Scientist: The target is a zinc-finger domain-containing protein from Alphaproteobacteria: MPAMEQHLRAHLTTCLACFAASRQLSTARVATLAAGDWRFFDRVGAGASFTVRKYDEVMGWFSANWPEGAEWPAGVPRPDTPTLAPEMADENENPAAKNLSDEVAA

The starting design is an 88-residue minibinder: SEYIERLFAPIMRRIPGMSEAIKTAAYELYDRYSALRRRGAFLARQGRDEEAMRRVRRALEEVRRAAERLLALIRRLEAEERARNNNN

Predicted structure:
Amino acid sequence: MPAMEQHLRAHLTTCLACFAASRQLSTARVATLAAGDWRFFDRVGAGASFTVRKYDEVMGWFSANWPEGAEWPAGVPRPDTPTLAPEMADENENPAAKNLSDEVAA
Amino acid sequence: SEYIERLFAPIMRRIPGMSEAIKTAAYELYDRYSALRRRGAFLARQGRDEEAMRRVRRALEEVRRAAERLLALIRRLEAEERARNNNN
């Protein structure tokens, strides 16, 4: 298994452990919230591969939703990017433009 | 086991429309299943603690029964809601 993938896997599992303990949530519930897939962390823990895009999505969710007063895990890069499309707060510039969320809908 | 894991797909598909209590029960039951599966795999590789393995198997059977009861409850609640909407 590539060394980079093992690092990314460790980031995911470390954030999961800290977040789930701080919020007192089940792993499957955090997986649903952060990845949209209740099996996600079970698969990651079993060694399943994942895309960089999915990694970025999940880590972005942790960063945006990290519990107040909880310390972000040391040695884990913290993204600053929100996981959702921009809100409609600036609707006067190009309201017809759509973000990428419509393209992932099947 | 594969059978027990397959019970969770229909459960998880249906719980977005259920109460928080039912959602919590489903997620916690799956986490318990996952932890037991991992511990059973660890014990099987070691092959040295038959009493611990028996406890894991008993606990997995309890999870199976709980998952079957939860799915039956969810299906019953959906049927009652459908009947209410059709008759009202």

How does it sit?

Colleague: All structures and outcomes here are computed, not measured. On the binder's first helix, F8 and M12 rest against target W38, while E5 forms a salt bridge with target R39 but lies near the like-charged target D42. On the second helix, E20 pairs with target R29, and Y27 lies across target A28, R29 and T32, hydrogen bonding to the last. Binder D31 sits against target S26 and T27 and hydrogen bonds to the backbone of T27 and A28. Binder Y30 touches target W38 and joins binder S34 in hydrogen bonding to target D42, which also pairs with binder R37.

Scientist: What happens with A to T at position 9, D to N at 31 and R to Q at 37?

Colleague: That variant comes out far behind in the prediction, with no reliable placement. Binder A9 only grazes the target, but the other substitutions remove charges facing the target's backbone and D42, which may explain the loss.

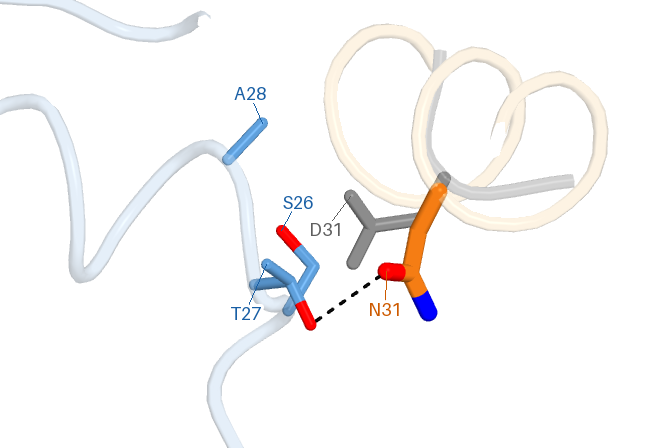
D to N at position 31 is shown beside target S26, T27 and A28, with the old side chain gray, the new orange and target residues blue. In every panel, a dashed line is a polar contact in that particular model; only those that persist from model to model count as bonds in the text.

Scientist: And A to D at position 9, M to I at 12 and S to L at 34?

Colleague: Predicted binding is much weaker, and the docking is uncertain. Branched isoleucine may fit target W38 less well than flexible methionine, and leucine cannot make serine's hydrogen bond to target D42.

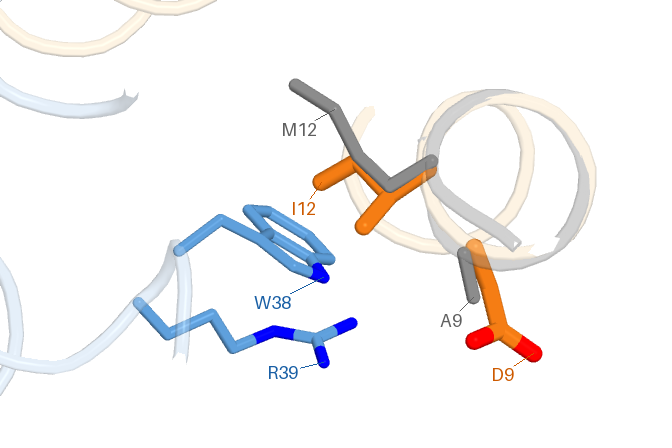
M to I at position 12 and A to D at 9 appear with target W38 and R39.

Scientist: What about Y to L at position 30 and S to N at 34?

Colleague: They are predicted to destabilize the complex greatly, leaving no clear pose. Both hydroxyls that bond to target D42 disappear, though their separate importance is unresolved.

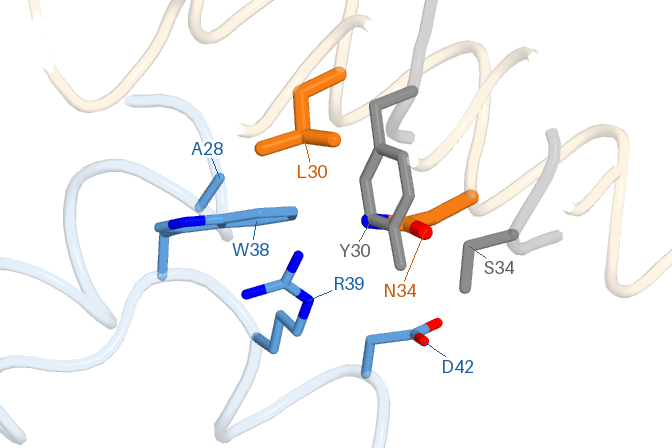
Y to L at position 30 and S to N at 34 appear with target W38 and D42.

Scientist: And A to D at position 9, D to N at 49 and A to P at 72?

Colleague: This variant comes out ahead in the prediction and becomes the working design. Where alanine only brushes target W38 and R39, aspartate makes a salt bridge with R39, and binder E5 now also rests against that arginine. Binder positions 49, in a loop, and 72, in the third helix, make no lasting target contact. The added charge pair is a plausible cause, but it is not isolated, and it does not rescue the earlier variant carrying I12 and L34.

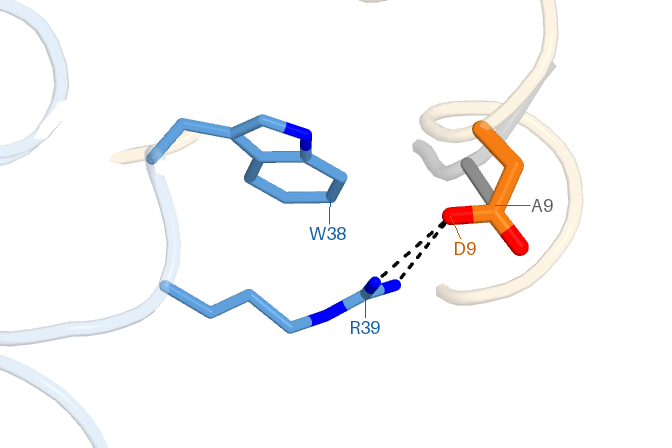
A to D at position 9 appears with target W38 and R39.

Scientist: What about Y to A at position 30 and R to K at 37?

Colleague: Together they are predicted to strengthen binding, and both enter the working design. Alanine still touches target W38, and lysine keeps the salt bridge to target D42. Tyrosine's contact with target A28 goes, as do hydrogen bonds from binder Y30 and S34 to target D42 and from binder Y27 to target T32. Binder E5 gains contact with target W38. Less bulk may let the helices settle better, but the contacts alone don't explain the gain.

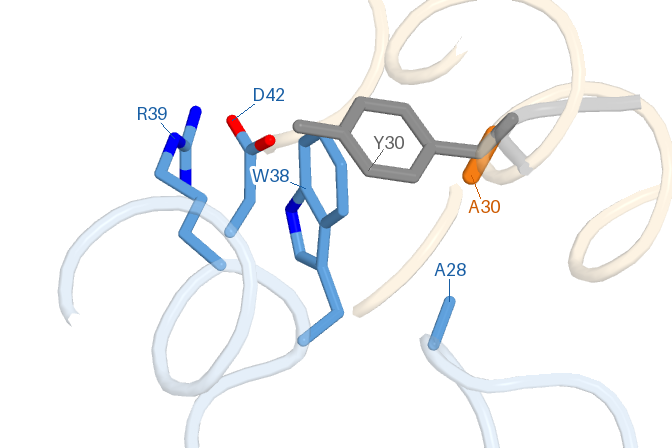
Y to A at position 30 appears with target A28, W38 and D42.

Scientist: How do Y to A at position 27 and K to Y at 37 fare?

Colleague: They fall far behind the working design in the prediction, without a dependable pose. Alanine probably cannot cover target A28, R29 and T32 as the ring does, and tyrosine offers target D42 no positive charge.

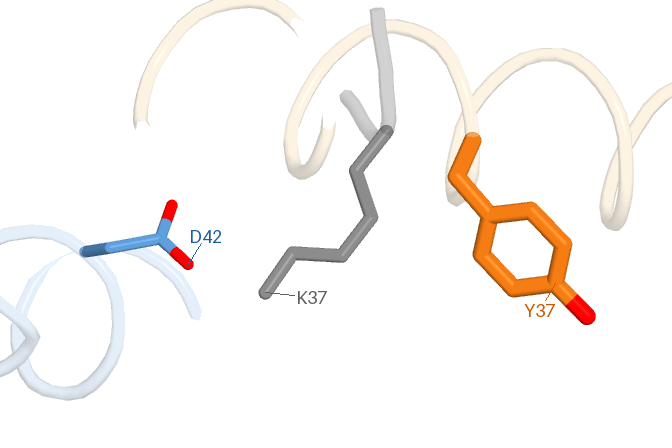
K to Y at position 37 appears with target D42.

Scientist: And D to A at position 31 with S to N at 34?

Colleague: The pair is predicted to weaken binding sharply, and no trustworthy arrangement emerges. Alanine's side chain cannot accept hydrogen bonds from the target backbone, while asparagine may crowd target D42.

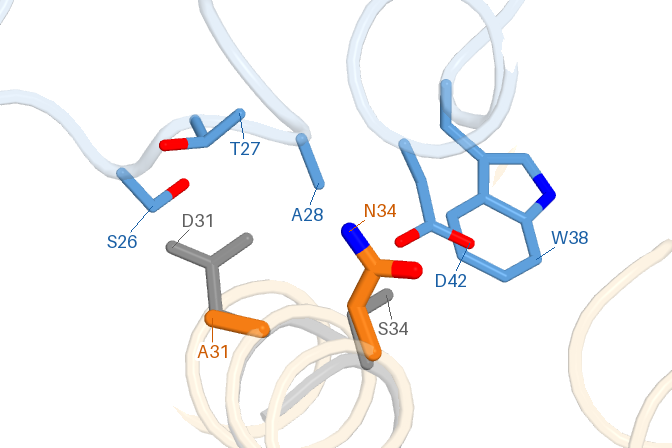
D to A at position 31 and S to N at 34 appear with target T27, A28 and D42.

Scientist: What about E to D at position 5 and A to V at 30?

Colleague: The modelled complex is much less stable. The binder shifts, and aspartate hardly reaches target R39, suggesting that glutamate's length matters as well as its charge. Valine still touches target W38. Target D42 regains its hydrogen bond with binder S34 but loses its salt bridge with binder K37.

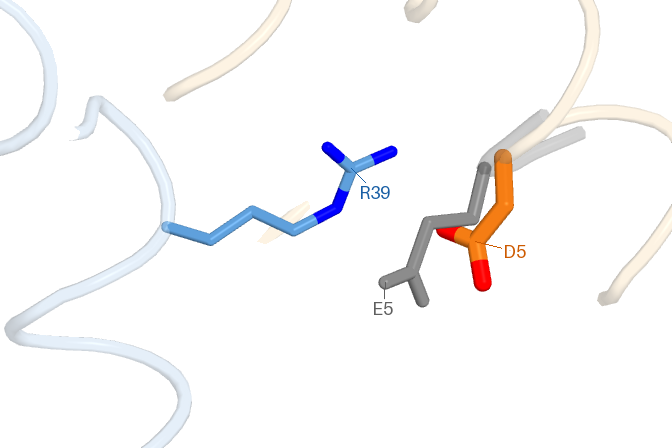
E to D at position 5 appears with target R39.

Scientist: And E to K at position 5, D to I at 31 and R to L at 38?

Colleague: These come out far behind in the prediction, with placement unresolved. Lysine could repel target R39, isoleucine cannot reproduce aspartate's bonds to the target backbone, and leucine removes a salt bridge that binder R38 makes with target D42 in the working design.

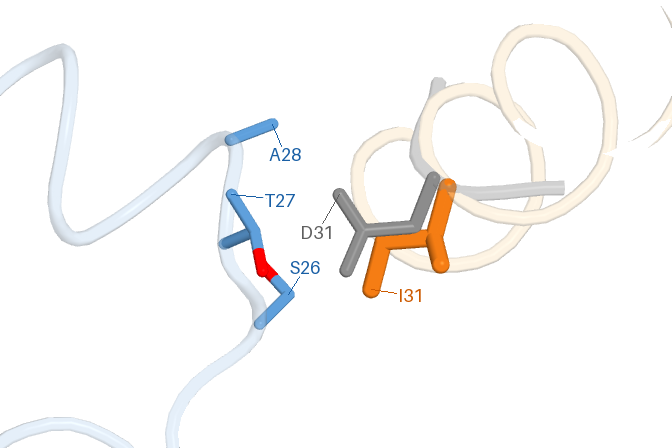
D to I at position 31 appears with target S26, T27 and A28.

Scientist: What follows from S to L at position 34, K to R at 37 and R to E at 69?

Colleague: Predicted binding weakens greatly, and the binder sits differently. Positions 34 and 37 leave target D42: leucine meets the target's M4 and E5, and arginine its P2. Binder position 69 has no steady contact either way. Since arginine pairs with D42 in the starting design, leucine is the likelier cause.

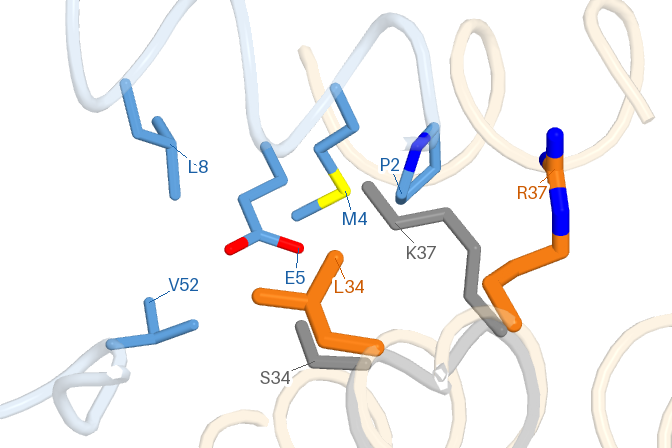
S to L at position 34 and K to R at 37 appear with target P2, M4 and E5.

Scientist: And A to E at position 21 with S to L at 34?

Colleague: The prediction puts them far behind. Binder position 21 makes no steady contact, but leucine again trades target D42 for M4. The pose shifts, binder E5 loses its packing against target W38 and R39, and binder D9 loses its salt bridge. Leucine seems ill suited to serine's polar site.

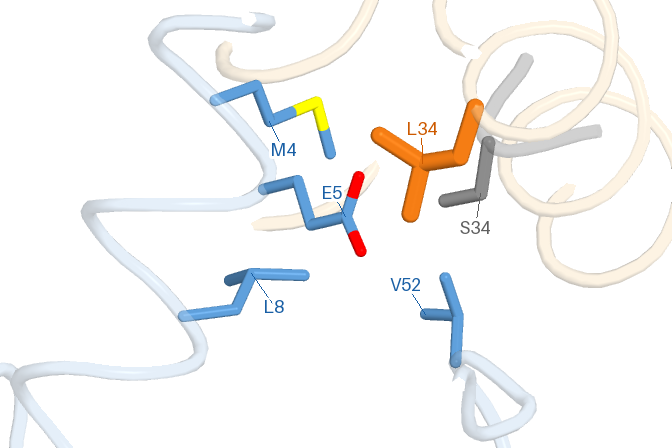
S to L at position 34 appears with target M4, E5, L8 and V52.

Scientist: What about E to Y at position 5, F to N at 8 and S to Y at 34?

Colleague: They are predicted to destabilize the complex severely, with no convincing docking. The binder gives up an acid facing target R39 and a ring against target W38, while adding bulk near target D42. Any of these could contribute.

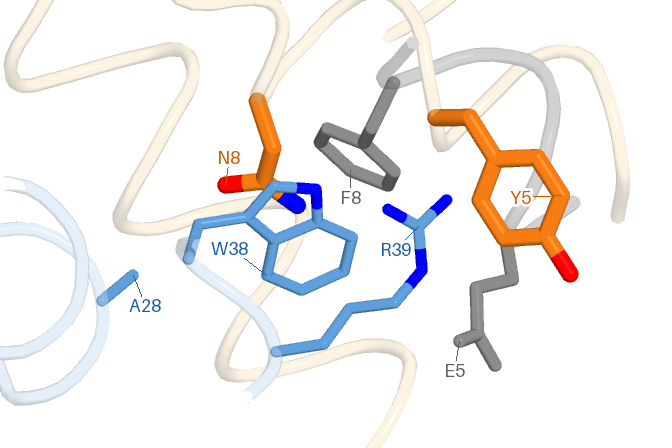
E to Y at position 5 and F to N at 8 appear with target W38 and R39.

Scientist: And E to R at position 5, Y to G at 33 and R to P at 38?

Colleague: Much weaker binding is predicted, and the pose is uncertain. Arginine puts a like charge by target R39. Binder Y33 only skims target W38, but glycine and proline may unsettle the second helix, and proline removes a salt bridge to target D42.

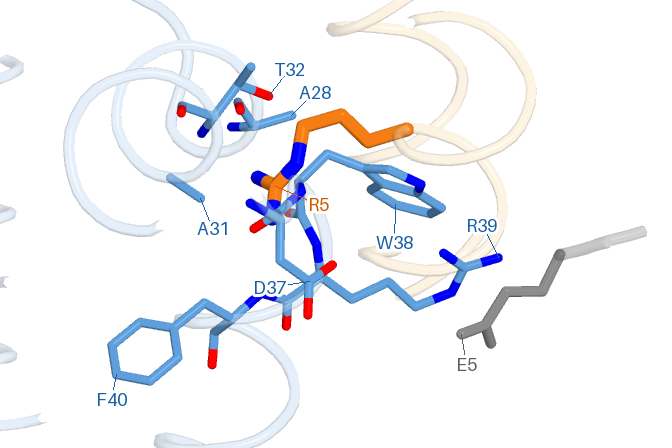
E to R at position 5 appears with target W38 and R39.

Scientist: How about E to Q at position 5, M to I at 12 and A to G at 26?

Colleague: This variant trails far behind in the prediction and cannot be placed reliably. Glutamine has the length to reach target R39 but lacks the charge, and isoleucine may disturb packing against target W38. Binder A26 has no steady contact, though glycine could loosen its helix.

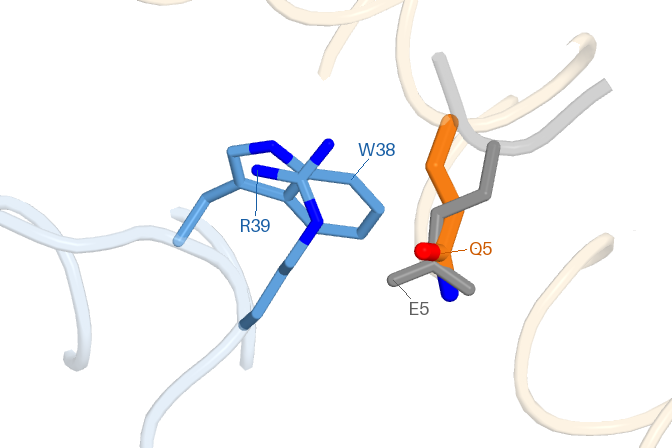
E to Q at position 5 appears with target W38 and R39.

Scientist: And D to Q at position 9, Y to W at 27 and D to Q at 31?

Colleague: Computed stability drops steeply, with no settled pose. The glutamines remove charges facing target R39 and the backbone of target T27 and A28, while tryptophan may be too large for tyrosine's place.

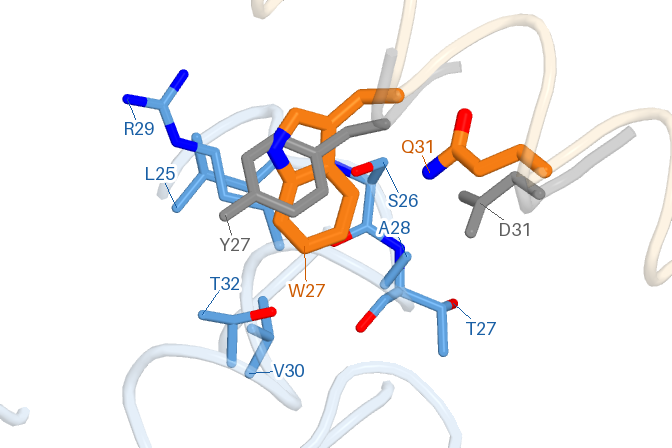
Y to W at position 27 and D to Q at 31 appear with target T27, A28, R29 and T32.

Scientist: What about T to E at position 24 and S to Y at 34?

Colleague: They are predicted to weaken binding greatly. Glutamate, like threonine, only grazes target R29. Tyrosine touches target W38 as well as D42, and binder K23 no longer lies near the like-charged target R29, but binder E5 loses its packing against target W38 and R39. The ring may gain contact at the first helix's expense.

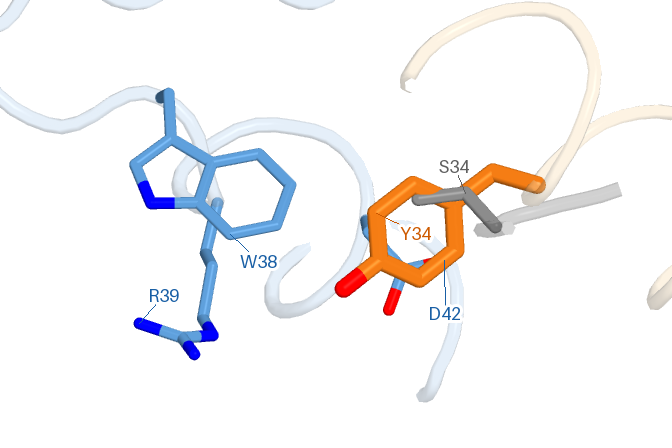
S to Y at position 34 appears with target W38, R39 and D42.

Scientist: And S to Y at position 34 with K to N at 37?

Colleague: That pair lands far behind in the prediction, lacking a credible pose. Target D42 loses a charged partner, and replacing its small neighbor with a ring probably crowds it.

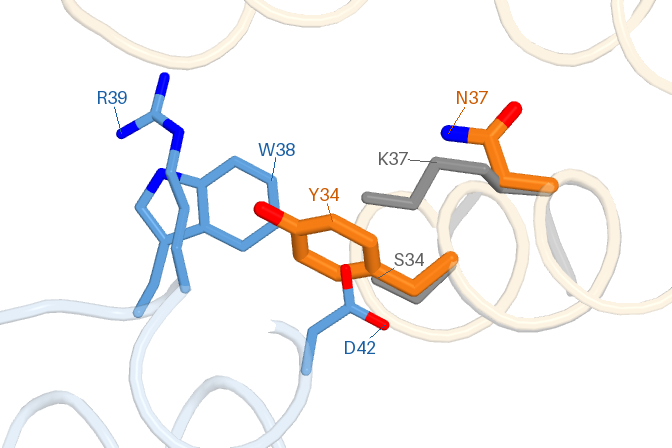
S to Y at position 34 and K to N at 37 appear with target W38 and D42.

Scientist: What about D to N at position 9, E to D at 20 and Y to Q at 33?

Colleague: The complex is predicted to be far less stable, and its geometry is unclear. Asparagine cannot form a salt bridge with target R39, the shorter acid may miss target R29, and glutamine replaces a ring lightly touching target W38.

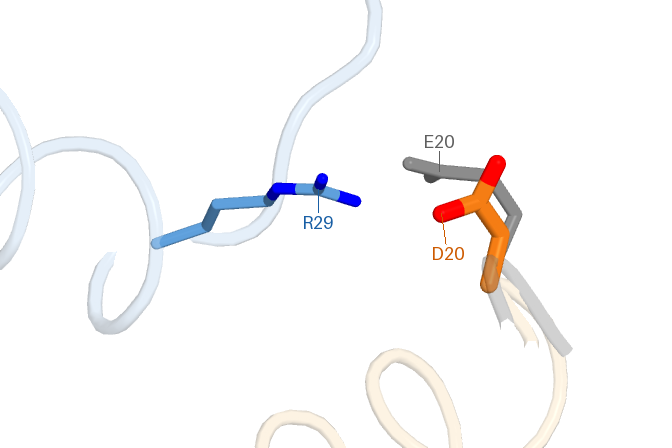
E to D at position 20 appears with target R29.

Scientist: Which design is best overall?

Colleague: The working design with D9, A30, K37, N49 and P72 comes out far ahead of the start in the prediction, with a confidently modelled interface. Its sequence is: SEYIERLFDPIMRRIPGMSEAIKTAAYELADRYSALKRRGAFLARQGRNEEAMRRVRRALEEVRRAAERLLPLIRRLEAEERARNNNN

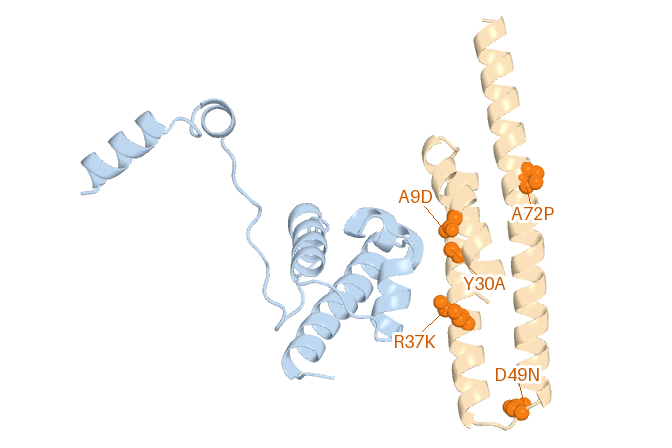
The whole complex shows the target pale blue, the binder pale orange and side chains that differ from the start as orange spheres.

Scientist: What does this target want from a binder?

Colleague: Substitutions come in groups, so individual roles are inferred. The predictions favor binder acids E5 and D9 facing target R39, and E20 facing target R29, with positive binder K37 and R38 beside target D42. They favor nonpolar binder F8, M12 and a small A30 around target W38, binder Y27 across target A28, R29 and T32, and binder D31 bonding to the backbone of target T27 and A28. Binder position 34 does best as a small serine. They disfavor adding bulk there, shortening or neutralizing the interface acids, reversing their charge, and putting glycine or proline in the second helix.